User: What chemical problem does this site on the SnoaL-like domain-containing protein from Lactobacillaceae pose for a nanobody?

The target sequence: MSNGTDMALISELVARERLFRARHNPEIRDCYYADATVATSWQQGPLSTFIGAESKEVDPRFVIVGSVSTPVVHLNGDKAYVELPTTTHMRMMVNGTLAELESYRRLIYRVERRDTKWKISRLTSINESDNLRPVIVGQDLHVIPQDFNGLRSSYQFLAYVRQAAGGQISQDLLGTDRPEEVERLYKETNAWLRAGV

The starting nanobody: QVQLVETGGGLVQPGGSLKLSCAASGSSISGYIVGWYRQAPGKQRELVATMASDGVTYSEDSVKGRFTISRDNAKNTVYLQMNSLKPEDTAVYYCNANQGNEFLPDYWGQGTQVTVSS

Modelled complex:
């Protein structure tokens, strides 16, 4: 079986995971090993903290749309890691104006073939940048600049809207505004990829 | 918005039992992933147990067989039954509810103290 076939299977796996997550499809569990771990913007730990929410009917004005770019696959035998650039568009009300949050992230998947199938063993997200705009051209979007003090530049608008909705978000998440932490992730991931070949 | 309030903590002797409750208000959490976390002094917060919206549960090895997470959707409440308590279970216990979407808020309670000592 050629490396090209494995790269195609791995690329499809991570794309399928993103689609299943957006739709709350319970088959998302089949994308992961049971012992998989996650480190995302809102959950760190075992897979059980990250999947299993029910899909709910939502107001069409507030849907979340995600897109992914061509993945970069780093294959080594029965291990691979994938860099998956993602963009998420989310609409919500901000101070009386319908706004759209656009979040740019890079997802790092560790995937393994332990028997005959490739599955995910770890997912880590890296925040890159975001922005917040009114949906309707010409509407004013009122934010108080001081409300952004202390927020991380790689996800400051995500942090703002999540906190305004009564949620919490760590200020210690991975992001390209702290490049030494991102470099450490890549070193650890490359070491993992080379181990056991 | 969802607000979570934990109750049921207290002082208990080793080998004893406690049942923690987490009452949710504001909106239903029946479709959420719910969980219990704990934080001992000087340590990072750690996962204890979770329950998916369809009832599937997970427990950390250190508490498996001793702690049981449950949920009553009619009362919008999450529970943690803790049996055979040990001094190492001493911590502040937090309830969490999340929507399984990295851009939607998750919610945390203020915590309830559990102390296991003789």
């Amino acid at each position: 079986m050629s490396n090209g076939t494995d790269m195609a299977l791995i690329s499809e796996l991570v794309a399928r995971e993103r689609l299943f997550r957006a739709r709350h499809n319970p088959e998302i569990r089949d994308c992961y090993y049971a012992d998989a771990t996650v480190a995302t913007s809102w959950q760190q730990g075992p897979l059980s903290t990250f999947i299993g929410a029910e899909s709910k009917e939502v107001d069409p004005r507030f849907v979340i749309v995600g897109s992914v770019s061509t993945p970069v696959v780093h294959l080594n035998g029965d291990k691979a890691y994938v860099e998956l650039p993602t963009t998420t568009h989310m609409r919500m009300m901000v101070n009386g104006t319908l706004a759209e949050l656009e979040s740019y992230r890079r997802l790092i998947y560790r995937v393994e073939r332990r028997d005959t199938k490739w599955k995910i063993s770890r997912l880590t997200s890296i925040n890159e940048s975001d922005n917040l705009r009114p949906v309707i051209v010409g509407q004013d979007l009122h934010v108080i600049p001081q409300d952004f003090n202390g927020l991380r530049s790689s996800y400051q608008f995500l942090a703002y809207v999540r906190q305004a909705a009564g949620g919490q978000i760590s200020q210690d998440l991975l992001g390209t505004d702290r490049p030494e932490e991102v470099e450490r992730l890549y070193k650890e991931t490359n070491a993992w990829l080379r181990a056991g070949v | 918005q969802v607000q979570l309030v934990e109750t049921g903590g207290g002082l208990v002797q080793p080998g004893g039992s406690l049942k923690l409750s987490c009452a949710a208000s504001g909106s239903s959490i029946s479709g959420y992933i719910v969980g219990w976390y704990r934080q001992a002094p000087g340590k990072q917060r750690e996962l204890v147990a979770t329950m998916a919206s369809d009832g599937v549960t997970y427990s950390e090895d250190s508490v498996k067989g001793r702690f049981t997470i449950s949920r009553d959707n009619a009362k919008n409440t999450v529970y943690l039954q803790m049996n055979s308590l040990k001094p190492e279970d001493t911590a502040v216990y937090y309830c969490n509810a999340n929507q399984g979407n990295e851009f939607l808020p998750d919610y945390w309670g203020q915590g309830t103290q559990v102390t296991v000592s003789s």

Advisor: The site mixes exposed loop backbone, hydrophobic side chains and charged groups, so a binder must fit its shape while replacing the water stripped from polar atoms. All effects described here come from computed structures evaluated at the interface, not from measurements. Numbering is sequential along each chain. Each trial is compared with the reference, the best design so far.

User: What does D54G do in the nanobody's CDR2?

Advisor: It is predicted to be harmless, though no improvement. The aspartate only grazes target R29, and glycine makes no lasting contact, so little seems to depend on this side chain. The reference stays.

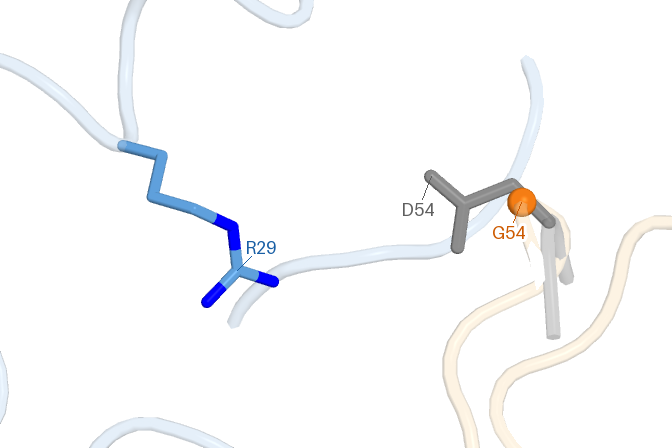
D54G beside target R29, with the old side chain gray, the new one orange and target residues blue. These views use one predicted model apiece and draw its polar contacts as dashes; the description keeps to bonds found in a majority of the models.

User: How about A52H in CDR2, with P105D and D106S in CDR3?

Advisor: Together they are predicted to destabilize the complex severely. Binder A52 rests against target G52, while the two CDR3 residues make only glancing contacts. Histidine might crowd that spot, but the variant has no reliable docked structure, and no single replacement can be blamed.

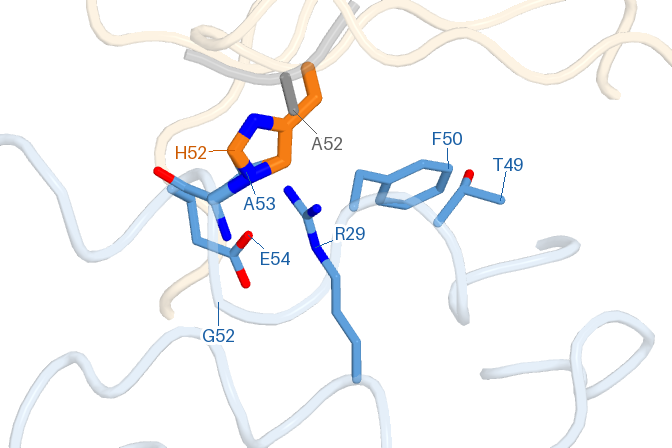
A52H with target R29 and the stretch from T49 to E54.

User: And D54N?

Advisor: This is predicted to be harmless, and the reference is unchanged. Asparagine gives up the faint touch on target R29, again suggesting that this position's charge is dispensable.

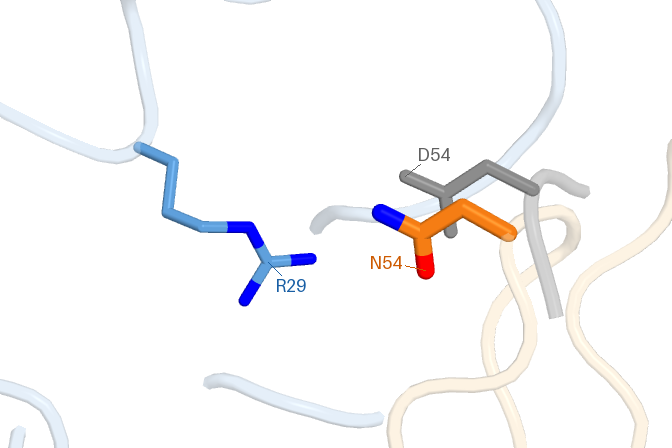
D54N beside target R29.

User: What about S30R and I33W in CDR1, plus T50S in CDR2?

Advisor: The combination is predicted to be harmful. Position 30 remains peripheral. Tryptophan trades isoleucine's contacts with target F50 and A53 for T49, and serine loses threonine's hydrogen bond to target S48. Backbone bonds to target G52 and E54 also vanish. The bulky ring may displace the loops, but its share is uncertain.

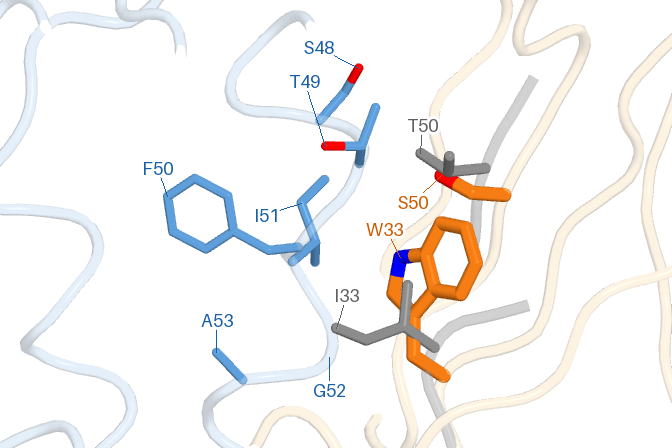
I33W and T50S with target residues S48 through A53.

User: What happens with T50N?

Advisor: It is predicted to stabilize the complex and becomes the reference. Threonine already hydrogen-bonds to target S48; asparagine keeps that bond and adds one to the same residue's backbone. An amide can both donate and accept, which probably suits this spot, despite a few contacts lost elsewhere.

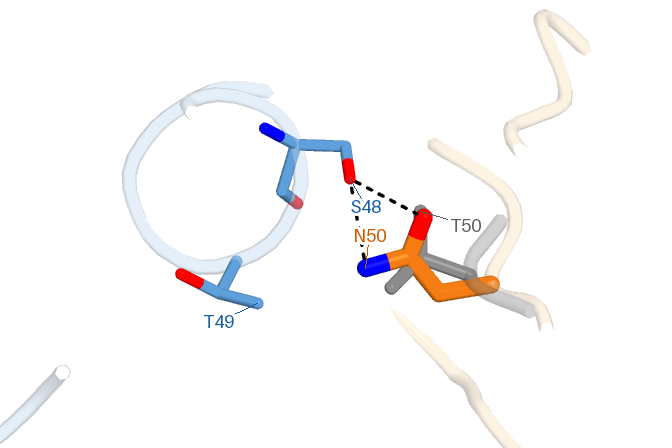
T50N with target S48 and T49.

User: And E102R in CDR3?

Advisor: This reversal of charge is predicted to be harmful. Glutamate forms salt bridges with target R18 and R105. Arginine still lies against target W42, but forfeits both bridges and brings a positive charge close to R105, a likely source of repulsion.

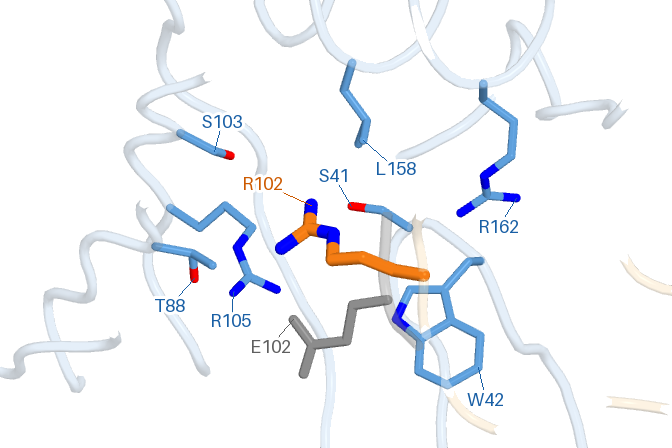
E102R among target residues including W42, R105, L158 and R162.

User: What does I33H do?

Advisor: It is predicted to destabilize the complex strongly. Isoleucine covers target I51, G52 and A53, whereas histidine reaches only I51, and neighboring backbone bonds to target G52 and E54 disappear. A flat, polar ring apparently fits worse than a branched hydrocarbon. A new salt bridge from binder D54 to target R29 does not compensate.

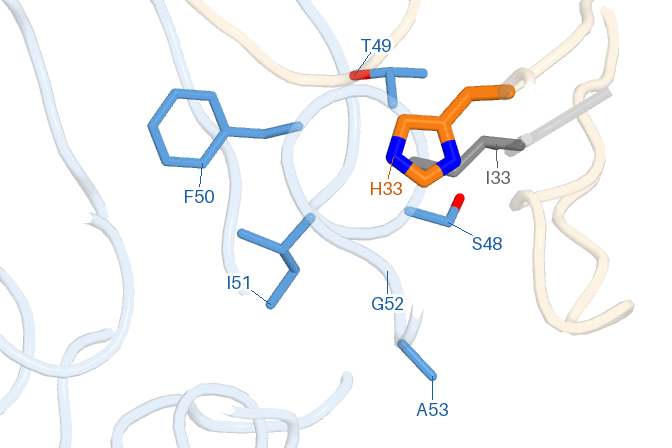
I33H with target residues S48 through A53.

User: How do I33T, N50T and P105F fare together?

Advisor: They are predicted to be very harmful. The replacements alter residues that contact target I51 through A53, S48 and R162, respectively. No trustworthy binding arrangement emerges, so contacts cannot explain the result or divide the blame.

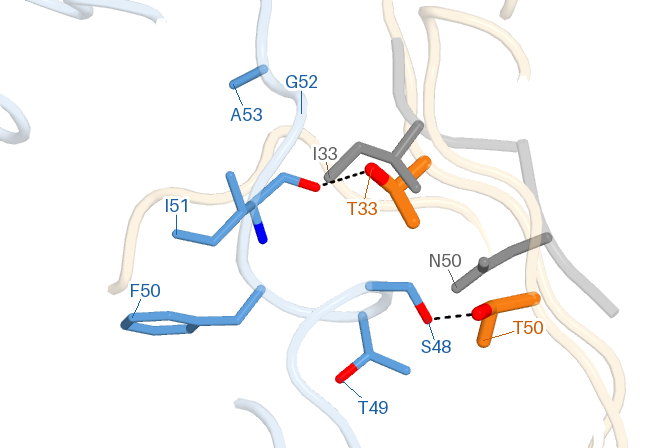
I33T and N50T with target residues S48 through A53.

User: What about Q99E in CDR3?

Advisor: This replacement is predicted to be helpful and joins N50 in the reference. Glutamine merely brushes target A53, while glutamate settles against target K56. Opposite charges may help, although no salt bridge appears. Binder S53 also gains a hydrogen bond to target S55, as bonds to target E54 are lost.

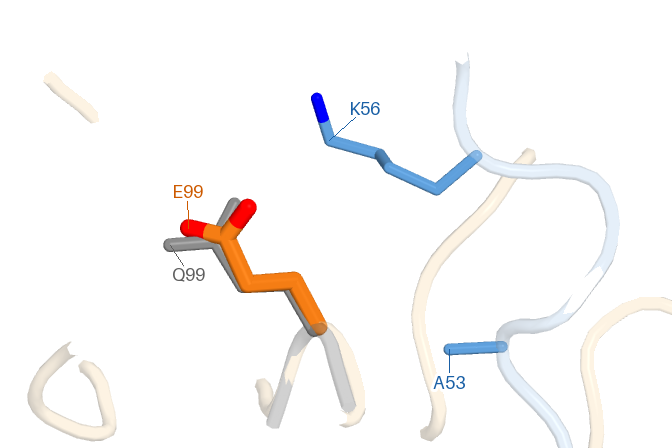
Q99E with target A53 and K56.

User: And A52S?

Advisor: It is predicted to be harmless, leaving the reference in place. Serine sits against target G52 just as alanine does, and its hydroxyl finds no new partner.

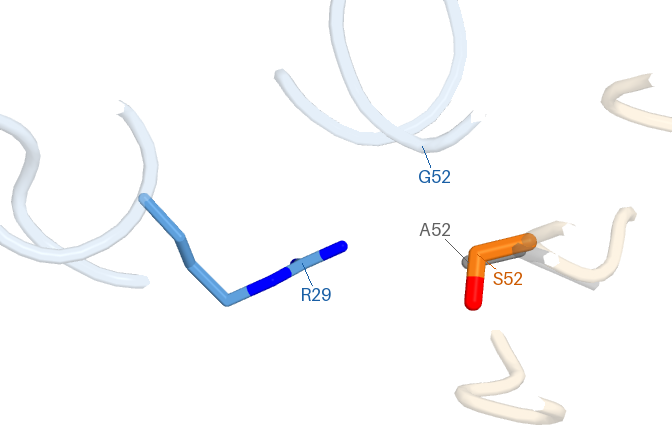
A52S with target R29 and G52.

User: What follows from G31K in CDR1?

Advisor: It is predicted to destabilize the complex. Glycine lightly touches the target loop around S55 and K56. Lysine lies against target E54 and makes a backbone bond with it, but binder S53 loses target S55, and binder E99 loses target K56. A positive charge may be unwelcome so near that lysine.

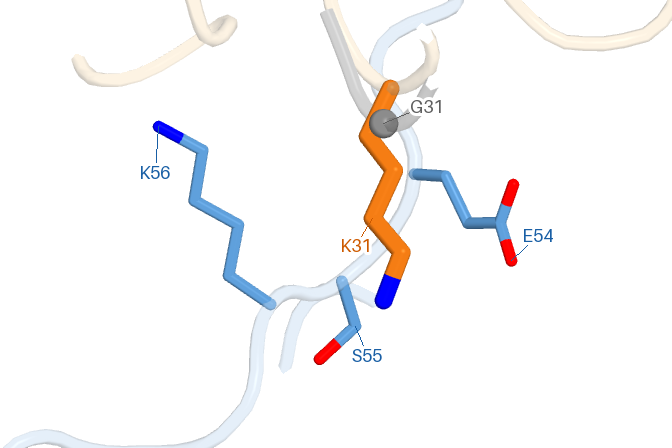
G31K with target E54, S55 and K56.

User: How about Y58N in CDR2?

Advisor: This one is predicted to be harmful. Tyrosine lies across target P46 and S48; asparagine gains a hydrogen bond to S48 but leaves P46. Aromatic rings stack well on proline, and that contact seems worth more than the added bond.

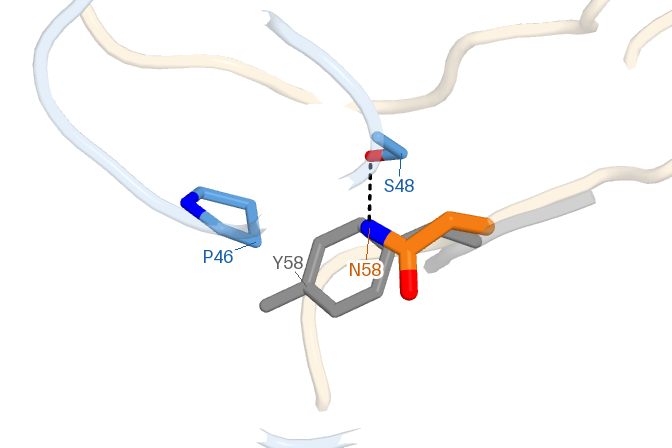
Y58N with target P46 and S48.

User: And Y32D in CDR1?

Advisor: The change is predicted to stabilize the complex, so it enters the reference. Tyrosine simply rests against target K56, whereas aspartate also forms a salt bridge with it. Binder S28 adds a backbone hydrogen bond to the same lysine. Charge pairing is the likely benefit.

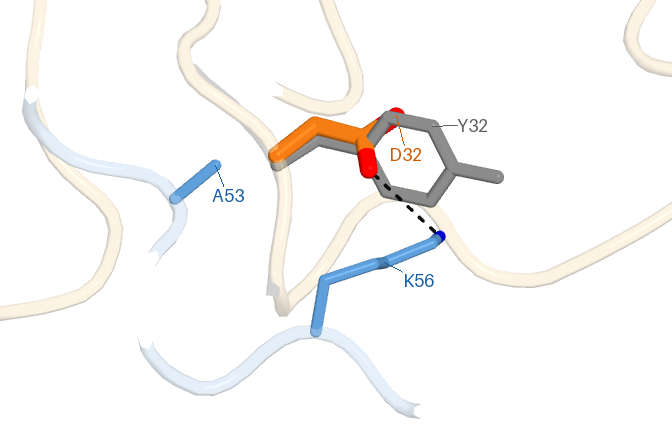
Y32D with target A53 and K56.

User: What does G31D do?

Advisor: It is predicted to be harmless, without benefit, and is not retained. Unlike glycine, aspartate hydrogen-bonds to target S55 and presses against S55 and K56. However, binder S28 loses its bond to K56, which may cancel the gain.

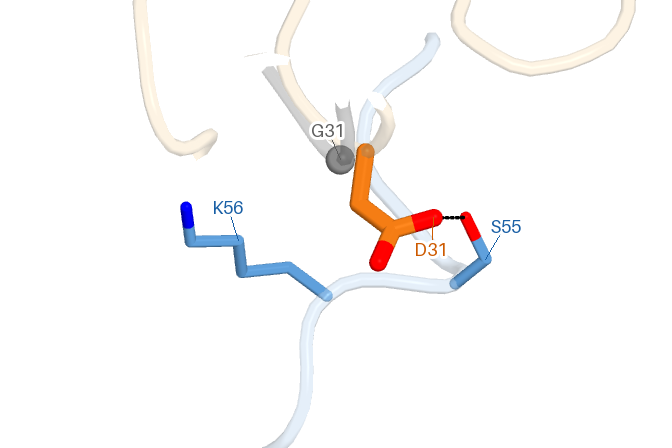
G31D with target S55 and K56.

User: What about G31E together with E99Q and F103I?

Advisor: The set is predicted to be helpful and becomes the reference. Glutamate at 31 adds a hydrogen bond to target S55 and contact with K56, while the restored glutamine at 99 still touches K56. In CDR3, phenylalanine at 103 contacts target T88, M90, L101 and L158; isoleucine keeps M90 and shifts to M92 and V161. Binder N101 gains a backbone bond to target W42. The hydrophobic fit may improve, but no replacement earns individual credit.

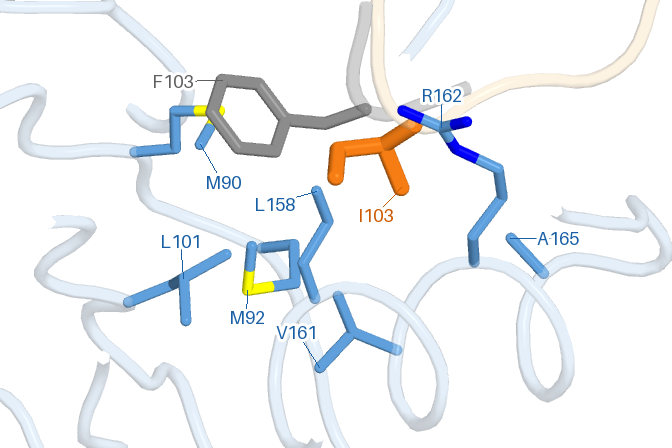
F103I with target residues including M90, M92, L158 and V161.

User: Which design is best overall?

Advisor: The one carrying G31E, Y32D, T50N and F103I, with position 99 back to glutamine. It is predicted to form a much more stable complex than the starting nanobody, and its interface is modelled with confidence.

Its sequence: QVQLVETGGGLVQPGGSLKLSCAASGSSISEDIVGWYRQAPGKQRELVANMASDGVTYSEDSVKGRFTISRDNAKNTVYLQMNSLKPEDTAVYYCNANQGNEILPDYWGQGTQVTVSS

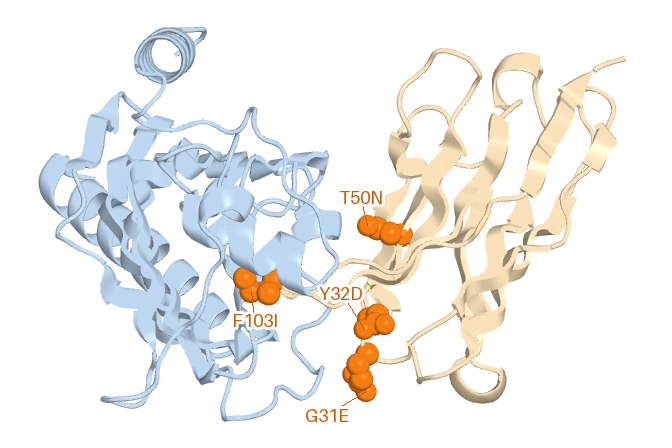
The whole final complex, with the target pale blue, the binder pale orange and side chains that differ from the start as orange spheres.

User: So what does this target want from a binder?

Advisor: The predictions favor acidic partners for its basic residues: binder D32 for target K56, and binder E102 for target R105. They favor isoleucine at binder position 33 over target I51 through A53, asparagine at 50 bonding twice to target S48, and tyrosine at 58 against target P46. Binder S53 ties into the backbone of target G52, with a small alanine or serine beside it at 52. A hydrophobic residue at 103 suits the patch around target M90, though isoleucine there and glutamate at 31 are supported only as part of a combination. Binder position 54 is tolerant.

The predictions argue against positive charge at binder positions 31 and 102, histidine at 33, and trading the ring at 58 for a small amide. An extra hydrogen bond appears useful only when it does not cost more important contacts.